Interviewer: The target is a polymerase nucleotidyl transferase domain-containing protein. Its site combines aromatic and aliphatic side chains with several arginines, two aspartates and an exposed loop.

The target sequence is: MTSLVVRKDIDMVTTEQINEVVYRVVENYHPEKIILFGSYAYGIPTEESDLDLLIIKSSALPRHHRGAEVRKYLRGMKLAVDIVVYTNEEVQRWKGVRPAFITTVMEKGKVLYG

The starting binder, a helical miniprotein of 73 residues, is: VSEETLENIHEEFVKFVERVIGRRNMRLVYYIRQNLTDLYLELAERAEELSEEEVREEFRKRIEESVREFRSQ

How do they meet?

Designer: The binder's second helix runs across target F101, Y86 and W94, while its first helix meets the target loop at R98 and P99. Every structure and every effect on binding here comes from computation rather than measurement. Each design is compared with the parent sequence, meaning the best one so far.

Interviewer: Does Y30→R leave the target bound more firmly than the parent sequence does?

Designer: No, less firmly, by prediction. In the second helix, Y30 rests against target F37, D52 and F101. With arginine, the binder has no reliable placement. A flexible, charged chain probably substitutes poorly for a ring on this aromatic patch, so tyrosine stays.

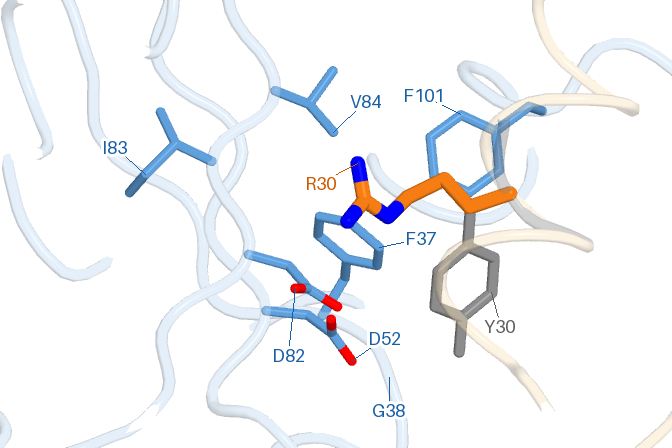
Y30→R overlaid on the parent pose near target F37, D52 and F101, with the old side chain gray, the new one orange and target residues blue. Each close-up shows one of several predicted models, with close polar atoms joined by dashes; a bond that most other predictions lack is treated as absent in the text.

Interviewer: Judge N35→Y: does binding drop?

Designer: No, it is predicted to hold steady. This second-helix asparagine only grazes target R63, and tyrosine only grazes target H64. Nearby hydrogen bonds rearrange, but the larger ring finds little to lie against. The change is not kept.

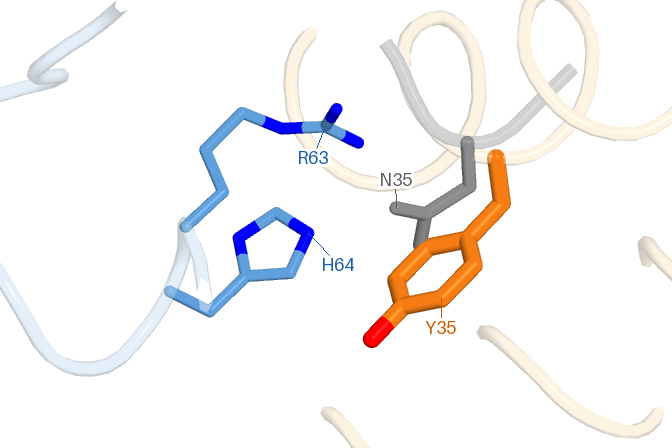
N35→Y beside target R63 and H64.

Interviewer: Rank R33→N/Q34→E against the parent sequence: which binds more strongly?

Designer: The new design, by a wide predicted margin, and it becomes the parent sequence. In the second helix, E34 keeps glutamine's hydrogen bond and packing with target Y86, adds packing against target R63 and W94, and forms a salt bridge with R63, which binder D38 gives up. R33 has a hydrogen bond to the target's P99 backbone and touches its F101, whereas N33 has no stable partner here. The new charge pair is a plausible cause, though this design alone cannot divide the credit.

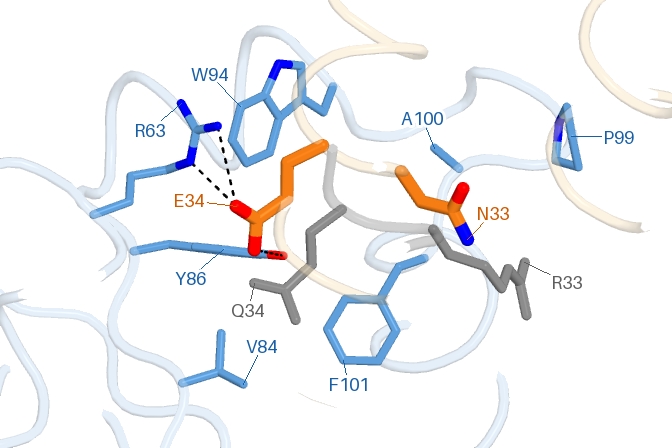
R33→N/Q34→E with target R63, Y86, W94, P99 and F101.

Interviewer: Would you rate F70→Y as positive, negative or null for affinity?

Designer: Null is the prediction. Either ring, on the third helix, lies against target H64, and the added hydroxyl gains no partner. Binder R27 loses a hydrogen bond to that histidine's backbone at no evident cost. F70 stays.

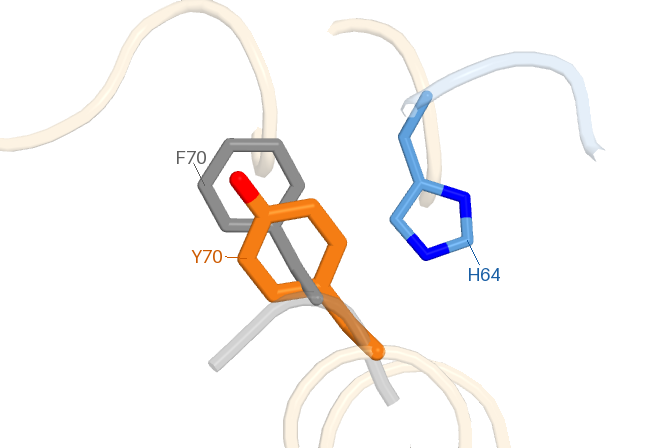
F70→Y next to target H64.

Interviewer: What is the expected outcome of E34→K/E69→D?

Designer: Probably greatly diminished binding, with no dependable pose. Lysine puts a positive charge where E34 pairs with target R63, which suggests repulsion. E69, on the third helix, only brushes target H64, so it seems the lesser suspect, but its effect is not separated. Neither change is kept.

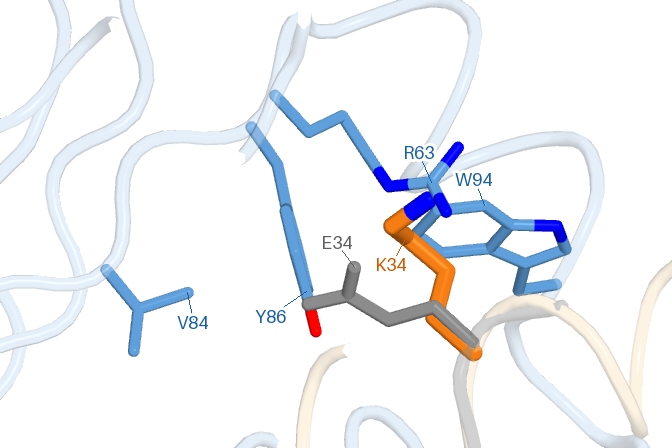
E34→K overlaid on the parent pose near target R63, Y86 and W94.

Interviewer: Is E34→Q likely to strengthen binding?

Designer: No, it is predicted to weaken it. Glutamine sits against target Y86, W94 and F101, but loses the salt bridge to target R63 and the hydrogen bond to Y86. Binder D38 takes over that arginine without making up the loss. Because N33 is still present, this isolates a contribution from glutamate, which stays.

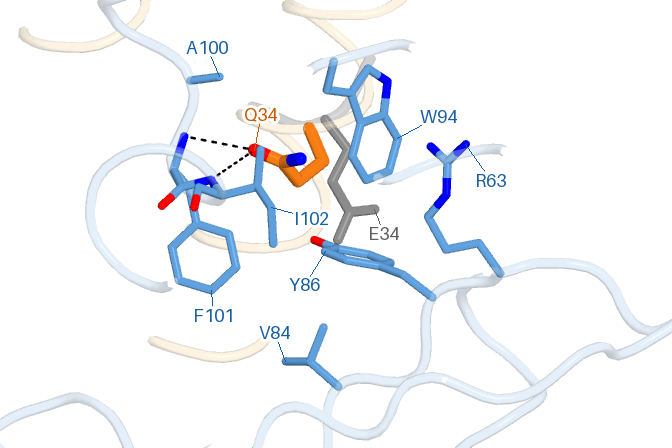
E34→Q among target R63, Y86, W94 and F101.

Interviewer: I'm curious whether E7→F/D38→F holds the target more firmly.

Designer: No, far less firmly in the prediction, and no trustworthy pose emerges. In the parent sequence, E7 on the first helix skims target R98, while D38 on the second forms a salt bridge with target R93 and a hydrogen bond with target W94. Phenylalanine can make neither bond. Either change could be responsible, and both are dropped.

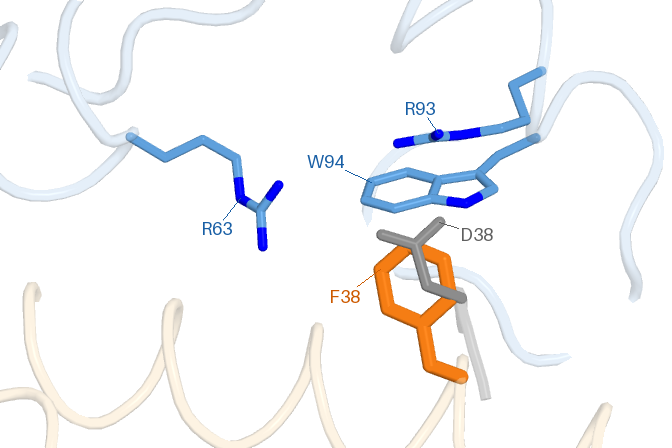
D38→F near target R63, R93 and W94.

Interviewer: Does binding drop with H10→M?

Designer: No, predicted binding climbs sharply, making this the parent sequence. From the first helix, histidine touches target P99, and methionine reaches both V97 and P99. A flexible, nonpolar chain plausibly fits that hydrophobic stretch of loop better. Binder N33 also settles in, gaining a hydrogen bond to the target's P99 backbone and contact with its A100.

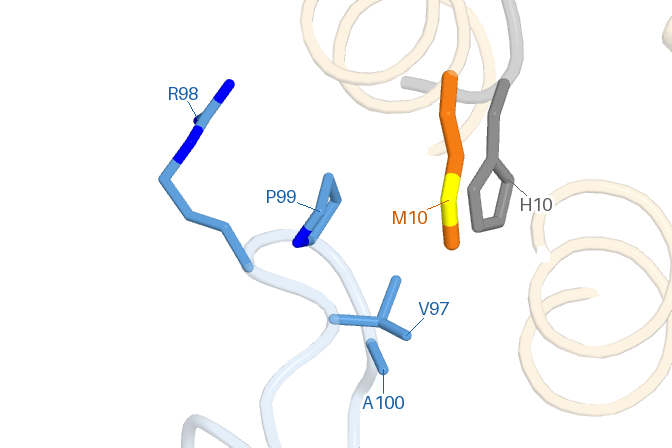
H10→M beside target V97, R98, P99 and A100.

Interviewer: Which binds more strongly, Y30→S/L41→H or the parent sequence?

Designer: The parent sequence is predicted to be much stronger, and it stays. Toward opposite ends of the second helix, Y30 covers target F37, V84 and F101, and L41 lies against target R93 and V97. Serine is much smaller than tyrosine, histidine is more polar than leucine, and the design finds no convincing placement. Lost hydrophobic packing at either end could explain it.

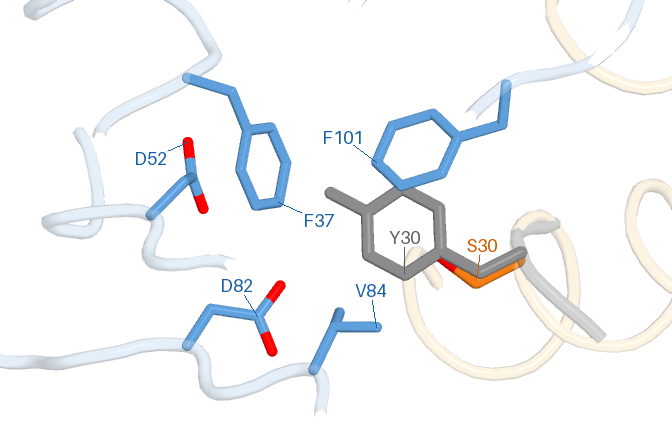
Y30→S overlaid on the parent pose near target F37, V84 and F101.

Interviewer: Rate N33→L for affinity: positive, negative or null?

Designer: Negative, as modelled. N33 now hydrogen bonds to the target backbone at P99 and F101 and nestles against A100 and F101. Leucine, though similar in size, hardly reaches F101. Exposed backbone seems to call for a polar partner, so asparagine remains.

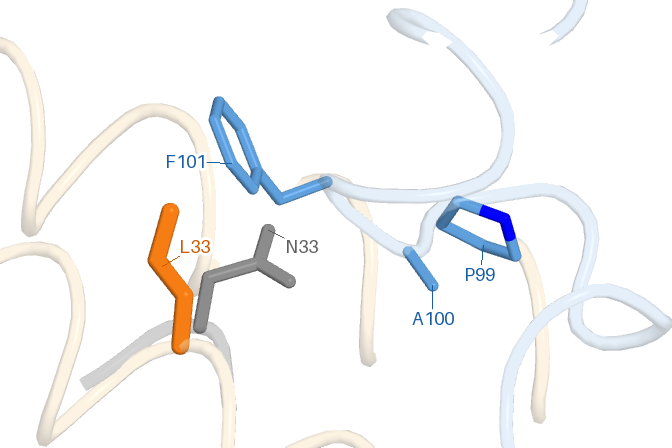
N33→L beside target P99, A100 and F101.

Interviewer: What should we expect from E34→R/N35→S?

Designer: Much poorer predicted binding, and the pose becomes uncertain. N35 has only a glancing contact with target R63, whereas E34 pairs with its charge. Arginine facing arginine would repel, as lysine presumably does, although serine's share is unknown. Both changes are discarded.

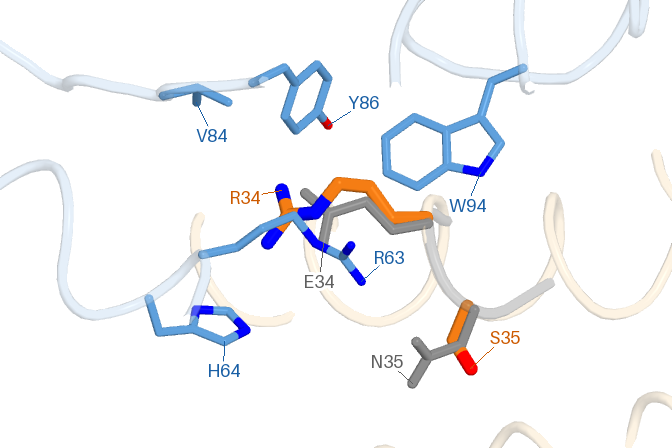
E34→R/N35→S overlaid on the parent pose near target R63, H64, Y86 and W94.

Interviewer: Is binding likely to strengthen with E34→Y?

Designer: No, it is expected to weaken greatly. Tyrosine still lies against target R63, Y86 and W94, and gains a hydrogen bond to target R66. However, the R63 salt bridge and Y86 hydrogen bond disappear, and binder N33 loses part of its hold on the loop. Filling the space apparently cannot replace the charge, so E34 stays.

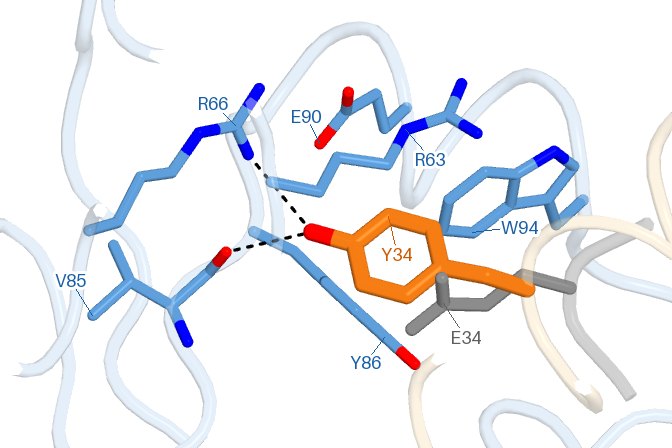
E34→Y among target R63, R66, Y86 and W94.

Interviewer: I'd appreciate your view on E7→S: is the target bound more firmly?

Designer: No, about as firmly, by prediction. In this parent sequence, E7 touches target R98 and P99 and forms a salt bridge with R98. Serine scarcely reaches either. That bridge looks dispensable, perhaps because binder E11 pairs with the same arginine. With no gain, E7 is retained.

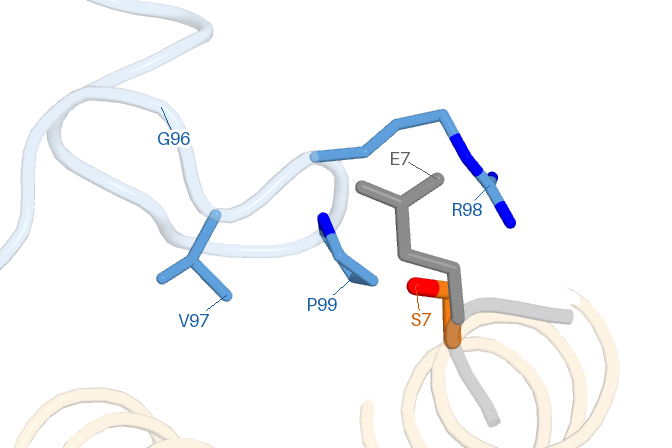
E7→S near target R98 and P99.

Interviewer: Judge T37→D: does binding fall?

Designer: Yes, computed binding falls. In the second helix, T37 sits against target W94, V97 and A100. Aspartate gains hydrogen bonds, including ones to the target backbone at F101 and I102, but both it and binder M10 lose contact with target V97. Burying a charge among nonpolar groups may cost more than those bonds repay. Threonine stays.

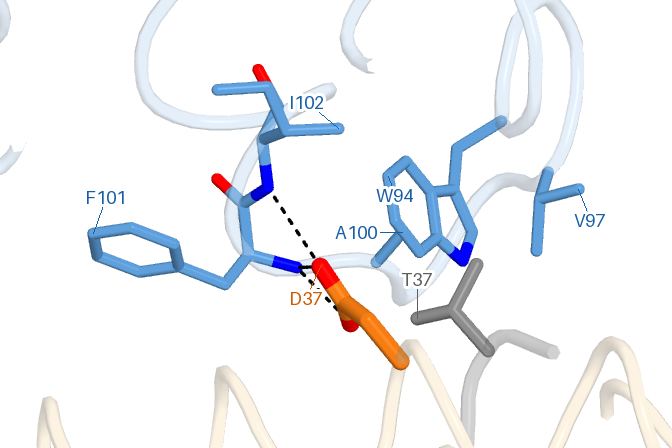
T37→D among target W94, V97, A100, F101 and I102.

Interviewer: How does E7→W rank against the parent sequence?

Designer: The parent sequence binds far more strongly in the prediction and is retained. Tryptophan leans on target R98 but loses the salt bridge and the contact with target P99. Since serine gives up that bridge harmlessly, bulk is a likelier problem than lost charge. The contacts do not explain so large a drop.

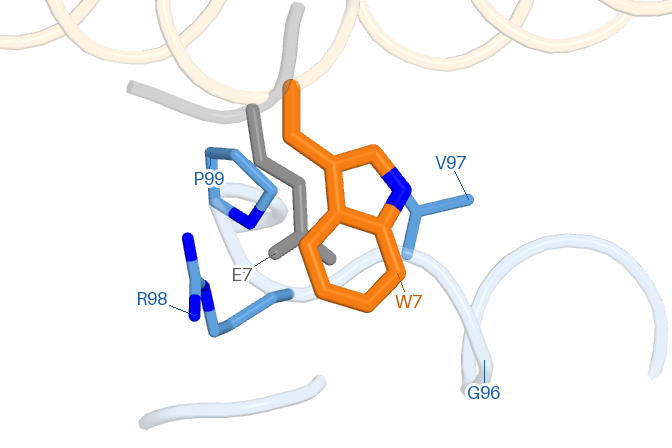
E7→W beside target V97, R98 and P99.

Interviewer: Is V14→L positive, negative or null for affinity?

Designer: Most likely null, as computed. On the first helix, valine is just within reach of target P99, and the longer leucine makes fuller contact. Meanwhile, binder N33 loses its hydrogen bond to that proline's backbone. The effects may cancel, or both may be minor. V14 stays.

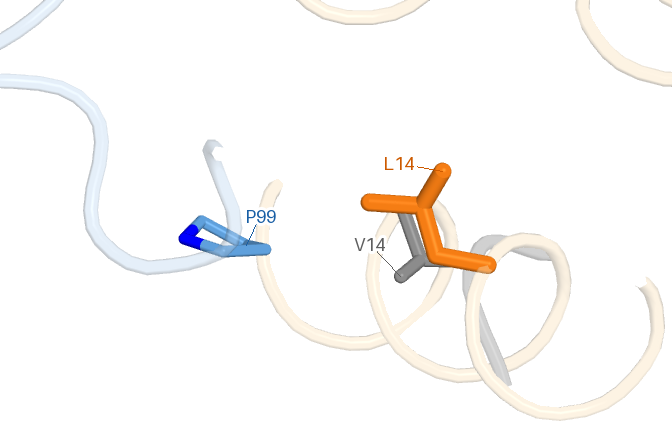
V14→L next to target P99.

Interviewer: What outcome is expected for E7→M/E11→W?

Designer: Probably a large loss of binding. Both first-helix glutamates form salt bridges with target R98. M7 still touches target R98 and P99, and W11 touches P99, but neither offers a charge. Losing both bridges or adding bulk could be the cause, and the pair is not kept.

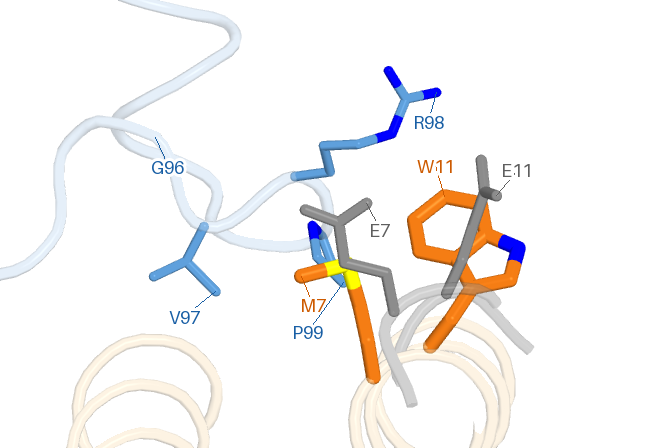
E7→M/E11→W near target R98 and P99.

Interviewer: With M10 now in place, is E34→Q likely to strengthen binding?

Designer: No, it is predicted to weaken it greatly. Here glutamine keeps the hydrogen bond to target Y86, but loses the salt bridge with target R63 and the contact with target W94. Binder D38 again picks up the arginine without compensating. The two side chains are nearly the same shape, which points to charge as the important difference. Glutamate stays.

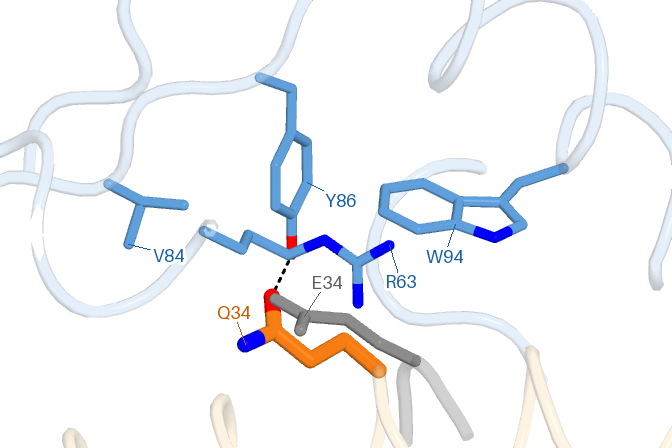
E34→Q with target R63, V84, Y86 and W94.

Interviewer: Which design comes out best overall?

Designer: The one carrying H10→M/R33→N/Q34→E, which is predicted to bind far better than the start and has a confidently modelled interface.

Its sequence is: VSEETLENIMEEFVKFVERVIGRRNMRLVYYINENLTDLYLELAERAEELSEEEVREEFRKRIEESVREFRSQ

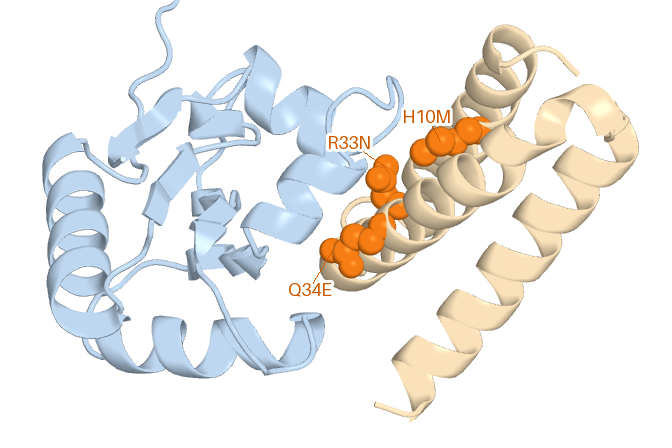
The whole final complex, with the target pale blue, the binder pale orange and the changed side chains M10, N33 and E34 as orange spheres.

Interviewer: What does this target want from a binder?

Designer: The predictions most clearly favor glutamate at binder position 34, facing target R63 and Y86. Along the same helix, they favor an aromatic ring at 30 for target F37 and F101, a small polar amide at 33 for the loop backbone, and an uncharged threonine at 37. On the first helix, they favor a flexible hydrophobic residue at 10 against target V97 and P99. Binder E11, D38 and L41 make suitable contacts, though their individual importance is unresolved.

They disfavor a neutral or positive residue at binder position 34, arginine at 30, leucine at 33, aspartate at 37 and tryptophan at 7. Serine at 7, leucine at 14 and tyrosine at 35 or 70 appear tolerated, with no predicted gain.